Design review of a minibinder for a Vibrio Knr4/Smi1-like protein

The target was a Knr4/Smi1-like domain-containing protein from Vibrio, or possibly one domain of it: MPINSTLDKINELMQSHEQRGGFQENNSIDWFQELPSNDLLKQYFTTYGPTVGTCLEIGSSVLYFITFSNLAEAQIGYRTLANGQPCNGWDQGCVVIALFDDEPIMVNTTSEQAAVWTSYESGNPKLIADNLEGFFQSIHTVIDIQYKKYNFEVLNEDTLEYKEEYLADINQKLRELLPEDQLCAFMDFFFG

The starting design was a 93-residue minibinder: MKVKIDIDKDDTKLEIIISLDEEDPEKLVIYVEGTYDGKGIRAIDISLDTNEDIARTIRKAVEENGLSHKIYRLIMRMAKKVLDGEKEKEIVV

The predicted pose of the binder on its target:
């Protein structure tokens, strides 16, 4: 229920700023036998899941959302090897739901809250949101600032570093949503 | 088409060059050399097929050379600029 309001806002920004895809109802899911399950994660894919090609420009890169139909295959190279065996050191309760420059964003299915994690420093997973709603609220905050205030112009073209004011704006708003450790991990992952 | 960034900060002194291959514009060439955190690194000098997932290969090369996630993200920003057809620039950070 709460995630629906946030995803509607994301859809609105995507449509008005020429981003591909969107989030909408998917009535035809049978959860994959080989994947761990979580009620909130299933609800996300059933009622608000990404359509084919759904992605968002964040910073100078693109966040790609994995559709339900591709979910099991998308775990290859992260949760599992190409031969189906578990990747060494991956928490098998974590399911990848999105990719940012080949780095995974994943849901911890053993958390009833569907806590959201990243892994970007050689298997050192970092918590970036206590639940899916917090994650999408954070994403909405970023794209609202980036698309509206900065019109996607977020880099200093001389250094290819993010504009200091852009990072400061995002940090200031995300501090209202995320505790310090999650804010730091979020900023390091997306803007590091 | 070529992007070059020199990092010269504290104990880190890196030259990073990313370009399209002169003979094959579907190949991305990445060159990194210098000192990171006071240690000389083995030069990264790789050529990547732009039709494939370049991010995974770049991430592995960065990790294998002990470079940070920040350097990986910078290389990815440089690579995207080259692939988007940006004119050659020399950039110092």
């Amino acid at each position: 229920m709460p995630i629906n309001s946030t995803l509607d806002k994301i859809n609105e920004l995507m449509q008005s700023h020429e981003q591909r895809g969107g989030f909408q109802e998917n009535n035809s899911i049978d959860w994959f036998q080989e994947l761990p399950s979580n009620d909130l994660l299933k609800q996300y894919f059933t009622t608000y899941g990404p359509t084919v090609g759904t992605c968002l420009e964040i910073g100078s890169s693109v966040l790609y959302f994995i559709t339900f139909s591709n979910l099991a295959e998308a775990q290859i190279g992260y949760r599992t090897l190409a031969n189906g065996q578990p990747c060494n050191g991956w928490d098998q309760g974590c399911v990848v739901i999105a990719l940012f420059d080949d780095e995974p964003i994943m849901v911890n299915t053993t958390s009833e809250q569907a806590a959201v994690w990243t892994s970007y420093e050689s298997g050192n997973p970092k918590l970036i949101a206590d639940n899916l709603e917090g994650f999408f609220q954070s994403i909405h905050t970023v794209i609202d600032i980036q698309y509206k205030k900065y019109n996607f112009e977020v880099l200093n073209e001389d250094t290819l570093e993010y504009k200091e004011e852009y990072l400061a704006d995002i940090n200031q708003k995300l501090r209202e949503l995320l505790p310090e450790d999650q804010l730091c991990a979020f900023m390091d992952f997306f803007f590091g | 088409m070529k992007v070059k960034i020199d990092i010269d900060k504290d104990d880190t002194k890196l030259e990073i060059i990313i370009s399209l291959d002169e003979e094959d514009p579907e190949k991305l060439v990445i060159y990194v050399e210098g000192t990171y955190d006071g240690k000389g690194i083995r030069a990264i000098d790789i050529s990547l097929d732009t039709n494939e997932d370049i991010a995974r290969t770049i991430r592995k090369a960065v990790e294998e050379n002990g470079l940070s996630h920040k350097i990986y993200r910078l290389i990815m920003r440089m690579a995207k600029k080259v692939l988007d057809g940006e004119k050659e620039k020399e950039i110092v950070v």

The target site included an acidic patch (Asp101, Asp102, Glu103), nearby aromatics (Phe100, Tyr120, Phe189) and a loop spanning Leu155 to Tyr162. All structures and outcomes here were computed predictions, not laboratory measurements. Each mutant was built on and compared with the best design so far, called the template.

The first mutant was H69N/M78Y. In the binder's second helix, His69 had hydrogen-bonded to target Glu103 and rested against Tyr120 and Phe189, while Met78 touched target Leu160. The pair was predicted to be strongly deleterious. No reliable binding pose emerged to show which change was responsible.

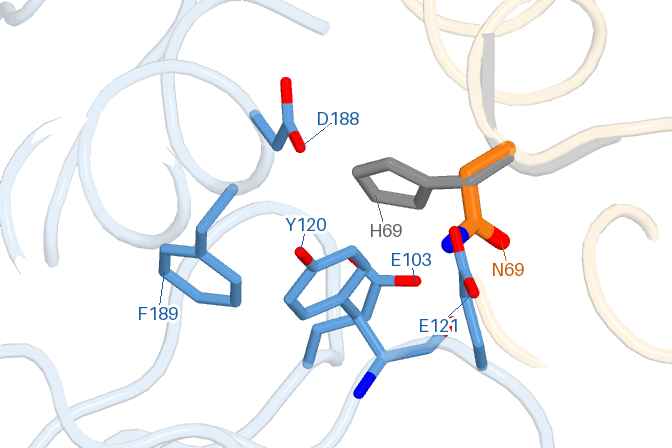
H69N overlaid on the template's pose, with the old side chain gray, the new one orange, and target residues including Glu103, Tyr120 and Phe189 blue. Throughout, dashed lines are the polar contacts of just the one model drawn; some don't hold up in repeat predictions, and the text doesn't count them.

R56V/H69S/M78R/I91K altered the same two positions, along with binder Arg56, which bonded to target Tyr78 and Asp102, and Ile91, which touched target Asp158. Computed binding went down sharply. The complex was too uncertain to interpret, although losing polar partners for the acidic patch may have contributed.

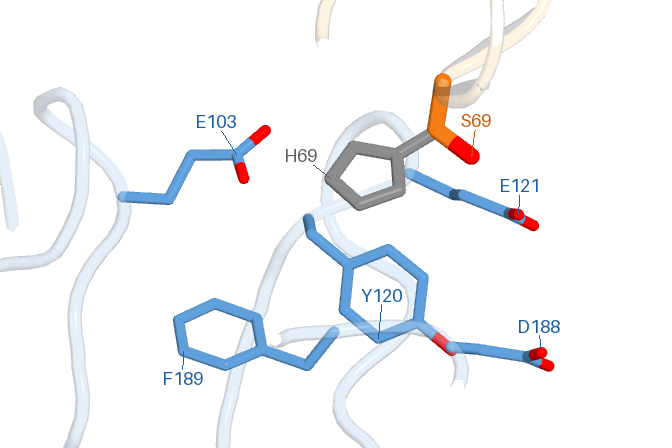
H69S overlaid on the template's pose, near target Glu103, Tyr120 and Phe189.

In E15N/D53F/A55S/H69Y, binder His69 changed alongside three more peripheral residues. Glu15 had no stable contact, Asp53 sat near the like-charged target Asp102, and Ala55 grazed target Asp101 and Asp102. This mutant underperformed badly in silico. It could not be placed with confidence, so contacts offered no explanation.

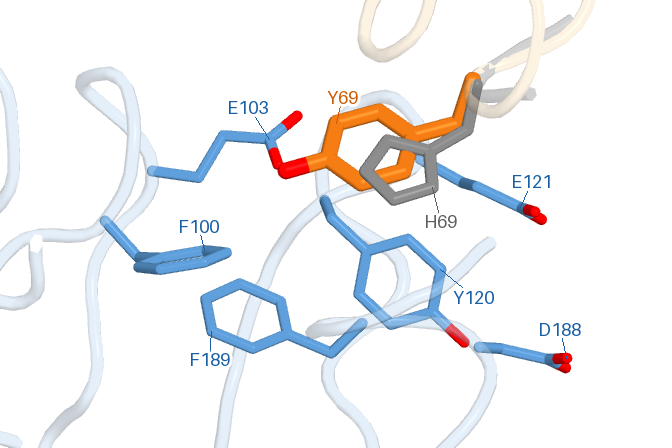
H69Y overlaid on the template's pose, near target Phe100, Glu103, Tyr120 and Phe189.

V3Y/R59N/H69I/M78V replaced binder His69 and Met78 again, plus Val3, which brushed target Leu160, and Arg59, which formed a salt bridge with target Asp102. The modelled interaction got weaker. Val78 still touched target Leu160, but Tyr3 made no lasting contact, Asn59 hardly reached the acidic patch, and Ile69 lay against target Glu103, Tyr120 and Glu121 without the hydrogen bond to Glu103. The lost bonds to acidic side chains were a plausible cause.

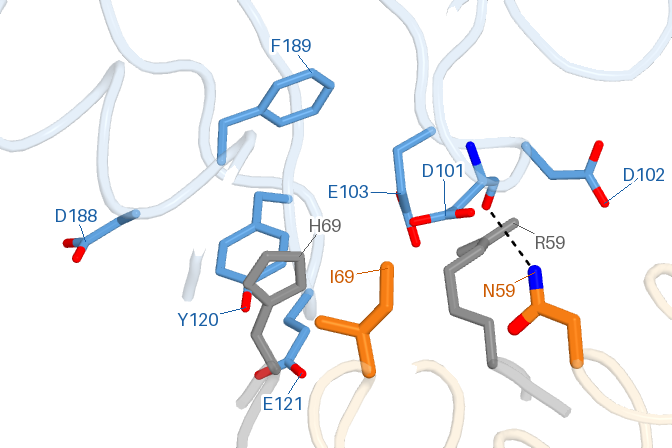
H69I and R59N, with target Asp101, Asp102, Glu103 and Tyr120.

R56L alone removed the first-helix arginine that hydrogen-bonded to target Tyr78 and paired with Asp102. It was predicted to be neutral, leaving the starting design as the template. Leu56 had no stable contact, and the pose shifted, with binder Arg59 moving its salt bridge from target Asp102 to Glu103. That rearrangement may have offset the loss.

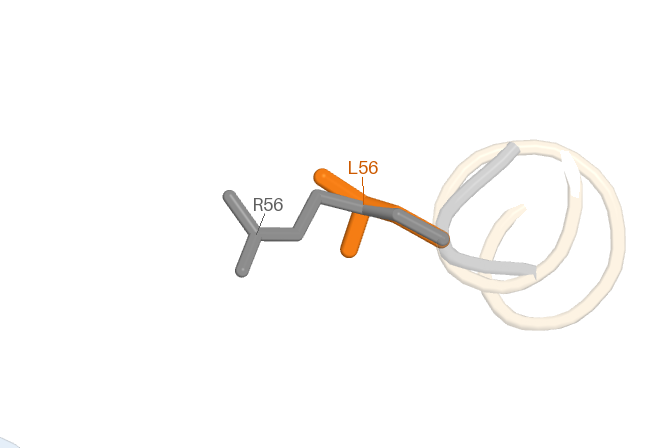
R56L, with the old binder overlaid on the new pose and no target residue near enough to draw.

R59K/K80Y changed two salt-bridging binder residues: Arg59, paired with target Asp102, and Lys80, paired with target Asp101. Computed binding went up, and this mutant became the template. Lys59 bridged both target Asp102 and Glu103, while Tyr80 hydrogen-bonded to target Asp101 and leaned on Ser61. Either the wider charge pairing or the added ring packing could have outweighed binder His69 losing its hydrogen bond to target Glu103.

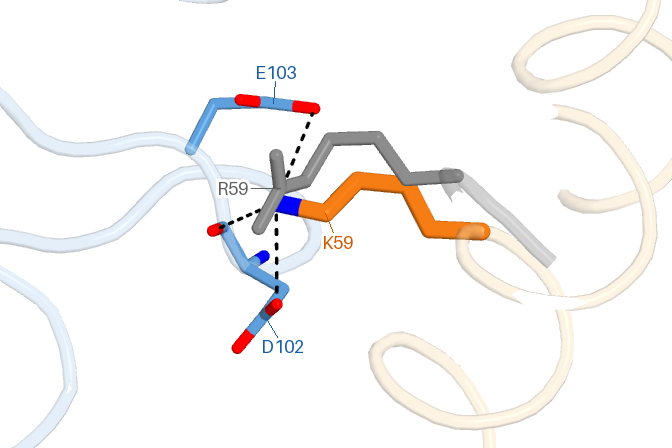
R59K beside target Asp102 and Glu103.

H69W enlarged the binder histidine, which now lay against target Glu103 and Tyr120. The mutant underperformed in silico. Trp69 reached target Tyr120, Glu121, Phe189 and Gly192 but left Glu103, suggesting that broader contact could not replace a compact polar ring beside that carboxylate.

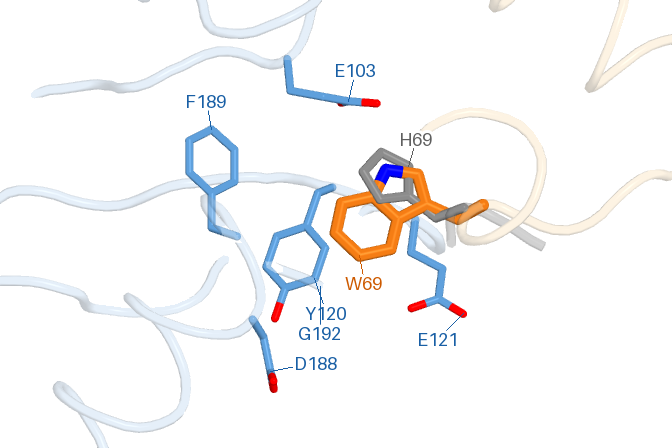
H69W among target Glu103, Tyr120, Glu121, Phe189 and Gly192.

K81R exchanged a second-helix lysine that paired with target Glu157 and touched Leu160. The change was predicted to be beneficial and was carried forward. Arg81 kept the salt bridge, and binder Lys89 also engaged target Glu157, although packing against Leu160 diminished. Better charge pairing with this loop was the likely gain.

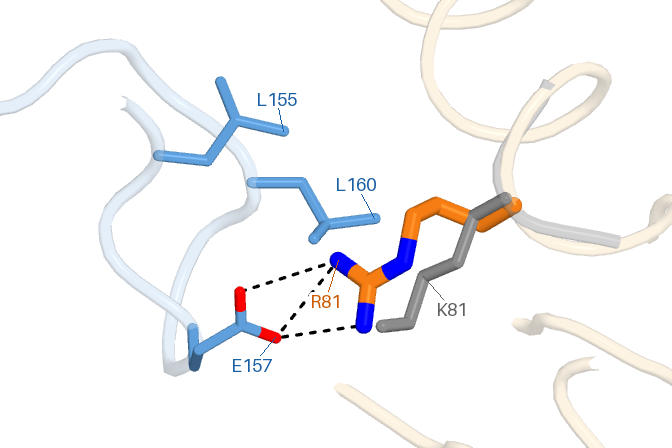
K81R beside target Leu155, Glu157 and Leu160.

K59M/E63K/H69F/K70I replaced binder Lys59, which bridged target Asp102 and Glu103, and His69, which touched target Glu103, Tyr120 and Glu121. Binder Glu63 and Lys70 had no consistent partners. The modelled interaction got much weaker, with no dependable pose. Putting two nonpolar side chains beside target Glu103 may have been costly.

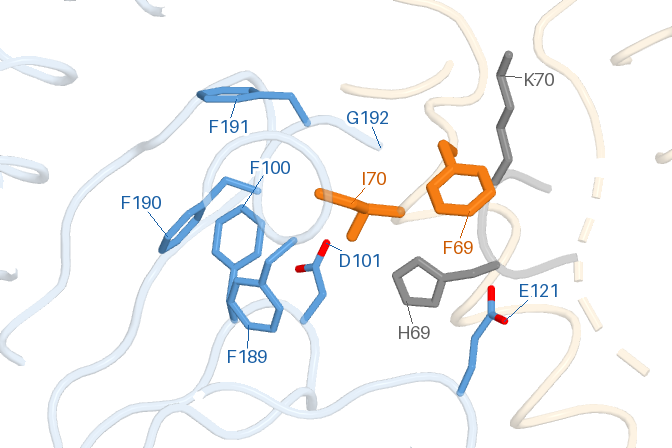
H69F and K70I overlaid on the template's pose, near target Glu121, Phe189 and Gly192.

Next came I5V/R56I/R73K/M78E. Binder Ile5 and Met78 only skimmed the target loop at Leu160, Arg56 held target Tyr78 and Asp102, and Arg73 lay on target Phe100 while hydrogen-bonding to the Phe189 backbone. Computed binding fell steeply. No trustworthy pose remained, but removing a positive charge and adding a negative one probably suited this acidic site poorly.

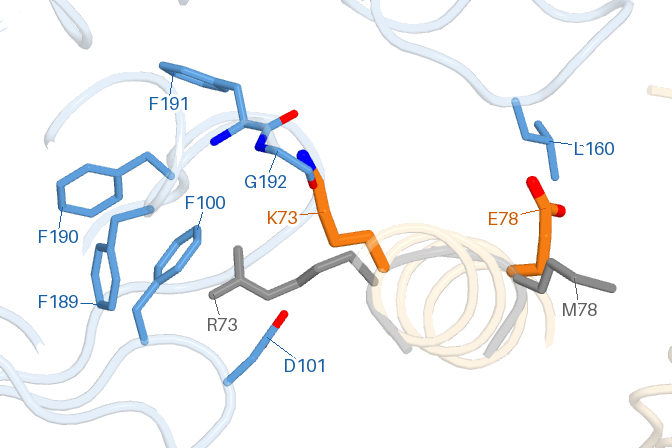
R73K and M78E overlaid on the template's pose, near target Phe100, Asp101, Leu160 and Phe189.

A43S/E52K/Y72F/R73K combined the same Arg73 change with changes at two noncontacting binder loop residues and at Tyr72, which hydrogen-bonded to the backbone of target Asp101. It outperformed the template in silico and replaced it. Phe72 nestled against target Asp101 and Glu103, while Lys73 formed salt bridges to both and kept the bond to the Phe189 backbone. Those bridges may have helped, though no change was isolated. Lysine at position 73 was evidently not harmful in every setting.

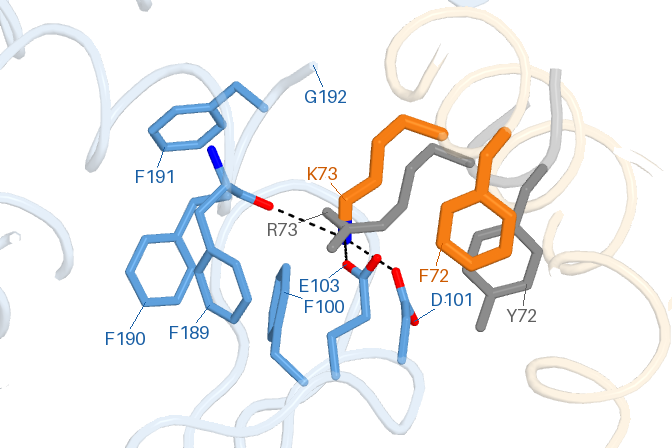
R73K and Y72F, with target Phe100, Asp101, Glu103 and Phe189.

K59A/K73Y removed two binder lysines. Both paired with target Glu103, and Lys73 also paired with target Asp101. The prediction was strongly deleterious. The binder had no credible pose, plausibly because neither replacement could balance the patch's negative charge.

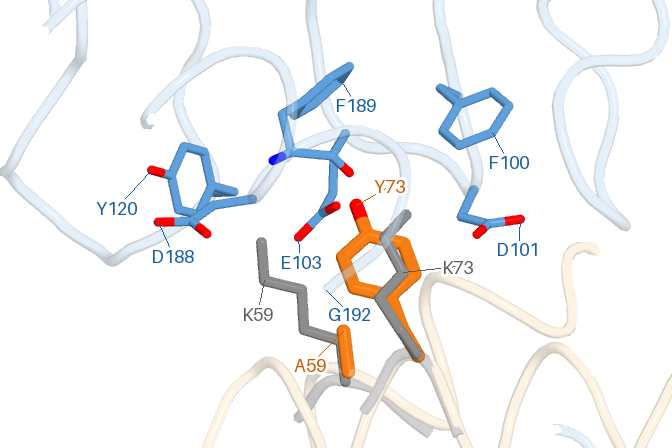
K73Y and K59A overlaid on the template's pose, near target Asp101, Glu103 and Tyr120.

D37N/I41G changed two binder loop residues that lacked stable target contacts. Computed binding stayed about level, and the template was retained. The new residues did not engage the target either, which probably explained the result.

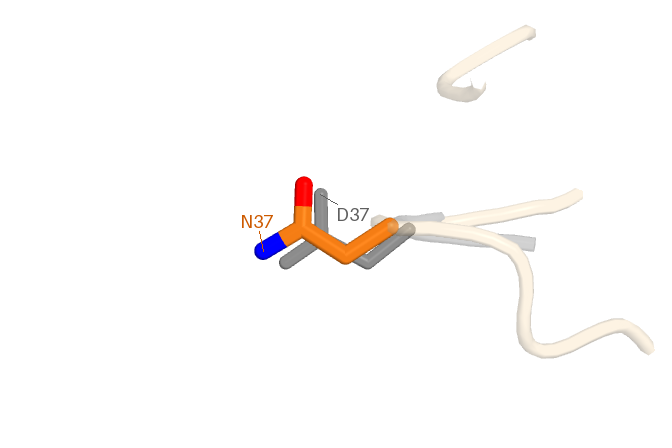
D37N, with no target residue close enough to draw.

D53F/A55S/H69I/R81K changed binder Asp53, still near target Asp102, and Ala55, now against target Asp101 and Asp102. It also replaced His69, now hydrogen-bonded to target Glu103 and the Asp188 backbone, and Arg81, paired with target Glu157. The modelled interaction became far weaker, and the pose was unresolved. Losing the histidine and reversing the earlier gain at position 81 were both possible causes.

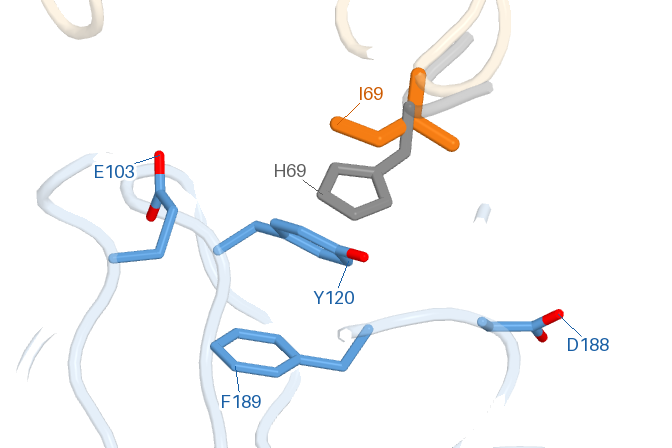
H69I, with target Glu103, Tyr120, Asp188 and Phe189.

D37N alone removed a charge from a binder loop residue with no regular target partner. It was predicted to be neutral and was not kept. Asn37 likewise made no stable contact, so this charge appeared to matter little.

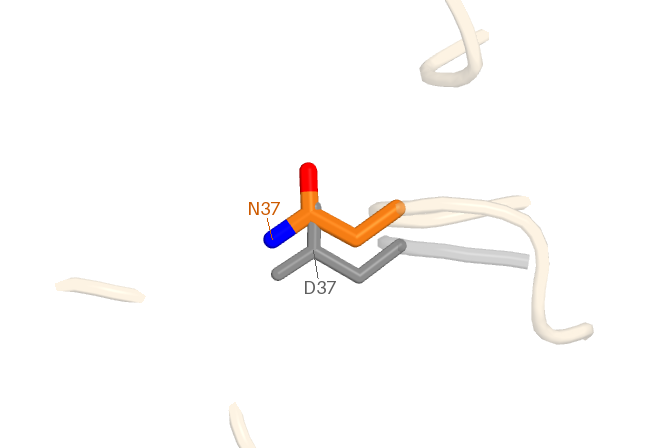
D37N as a single change, with no target residue within drawing range.

The best design was the A43S/E52K/Y72F/R73K mutant, which also inherited R59K/K80Y and K81R. It had a confidently modelled interface and far outperformed the start in silico. Its sequence was: MKVKIDIDKDDTKLEIIISLDEEDPEKLVIYVEGTYDGKGIRSIDISLDTNKDIARTIKKAVEENGLSHKIFKLIMRMAYRVLDGEKEKEIVV

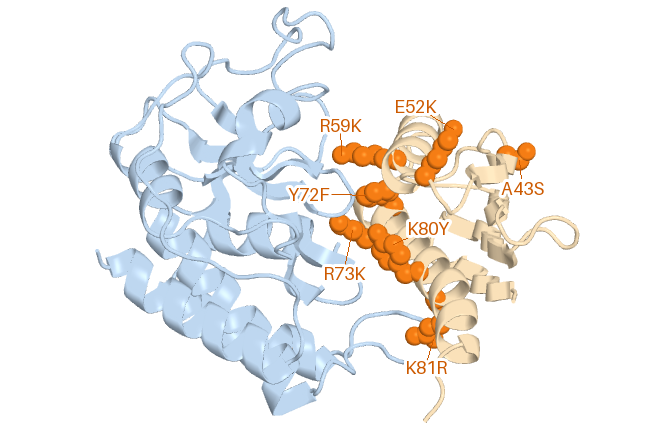
The whole final complex, with the target pale blue, the binder pale orange and side chains that differ from the start as orange spheres.

Overall, the predictions favored positive side chains facing the target's acids: lysines at binder positions 59 and 73 for the patch around target Glu103, and arginine at 81 for target Glu157. The favored design placed aromatics beside those charges, with Phe72 against target Asp101 and Glu103, and Tyr80 reaching target Ser61 and Asp101. Binder Arg77 paired with target Glu161 and, with Ile5 and Met78, covered the Leu160 loop, though Arg77 was never varied.

The predictions also favored keeping histidine at binder position 69, between target Glu103 and the aromatics Tyr120 and Phe189. Every mutant lacking it underperformed, although only tryptophan was tested alone. Binder positions 37, 41 and 56 each tolerated a substitution without gain. The changes to avoid, on this computed evidence, were replacing His69 and stripping positive charge from positions 59 and 73 together.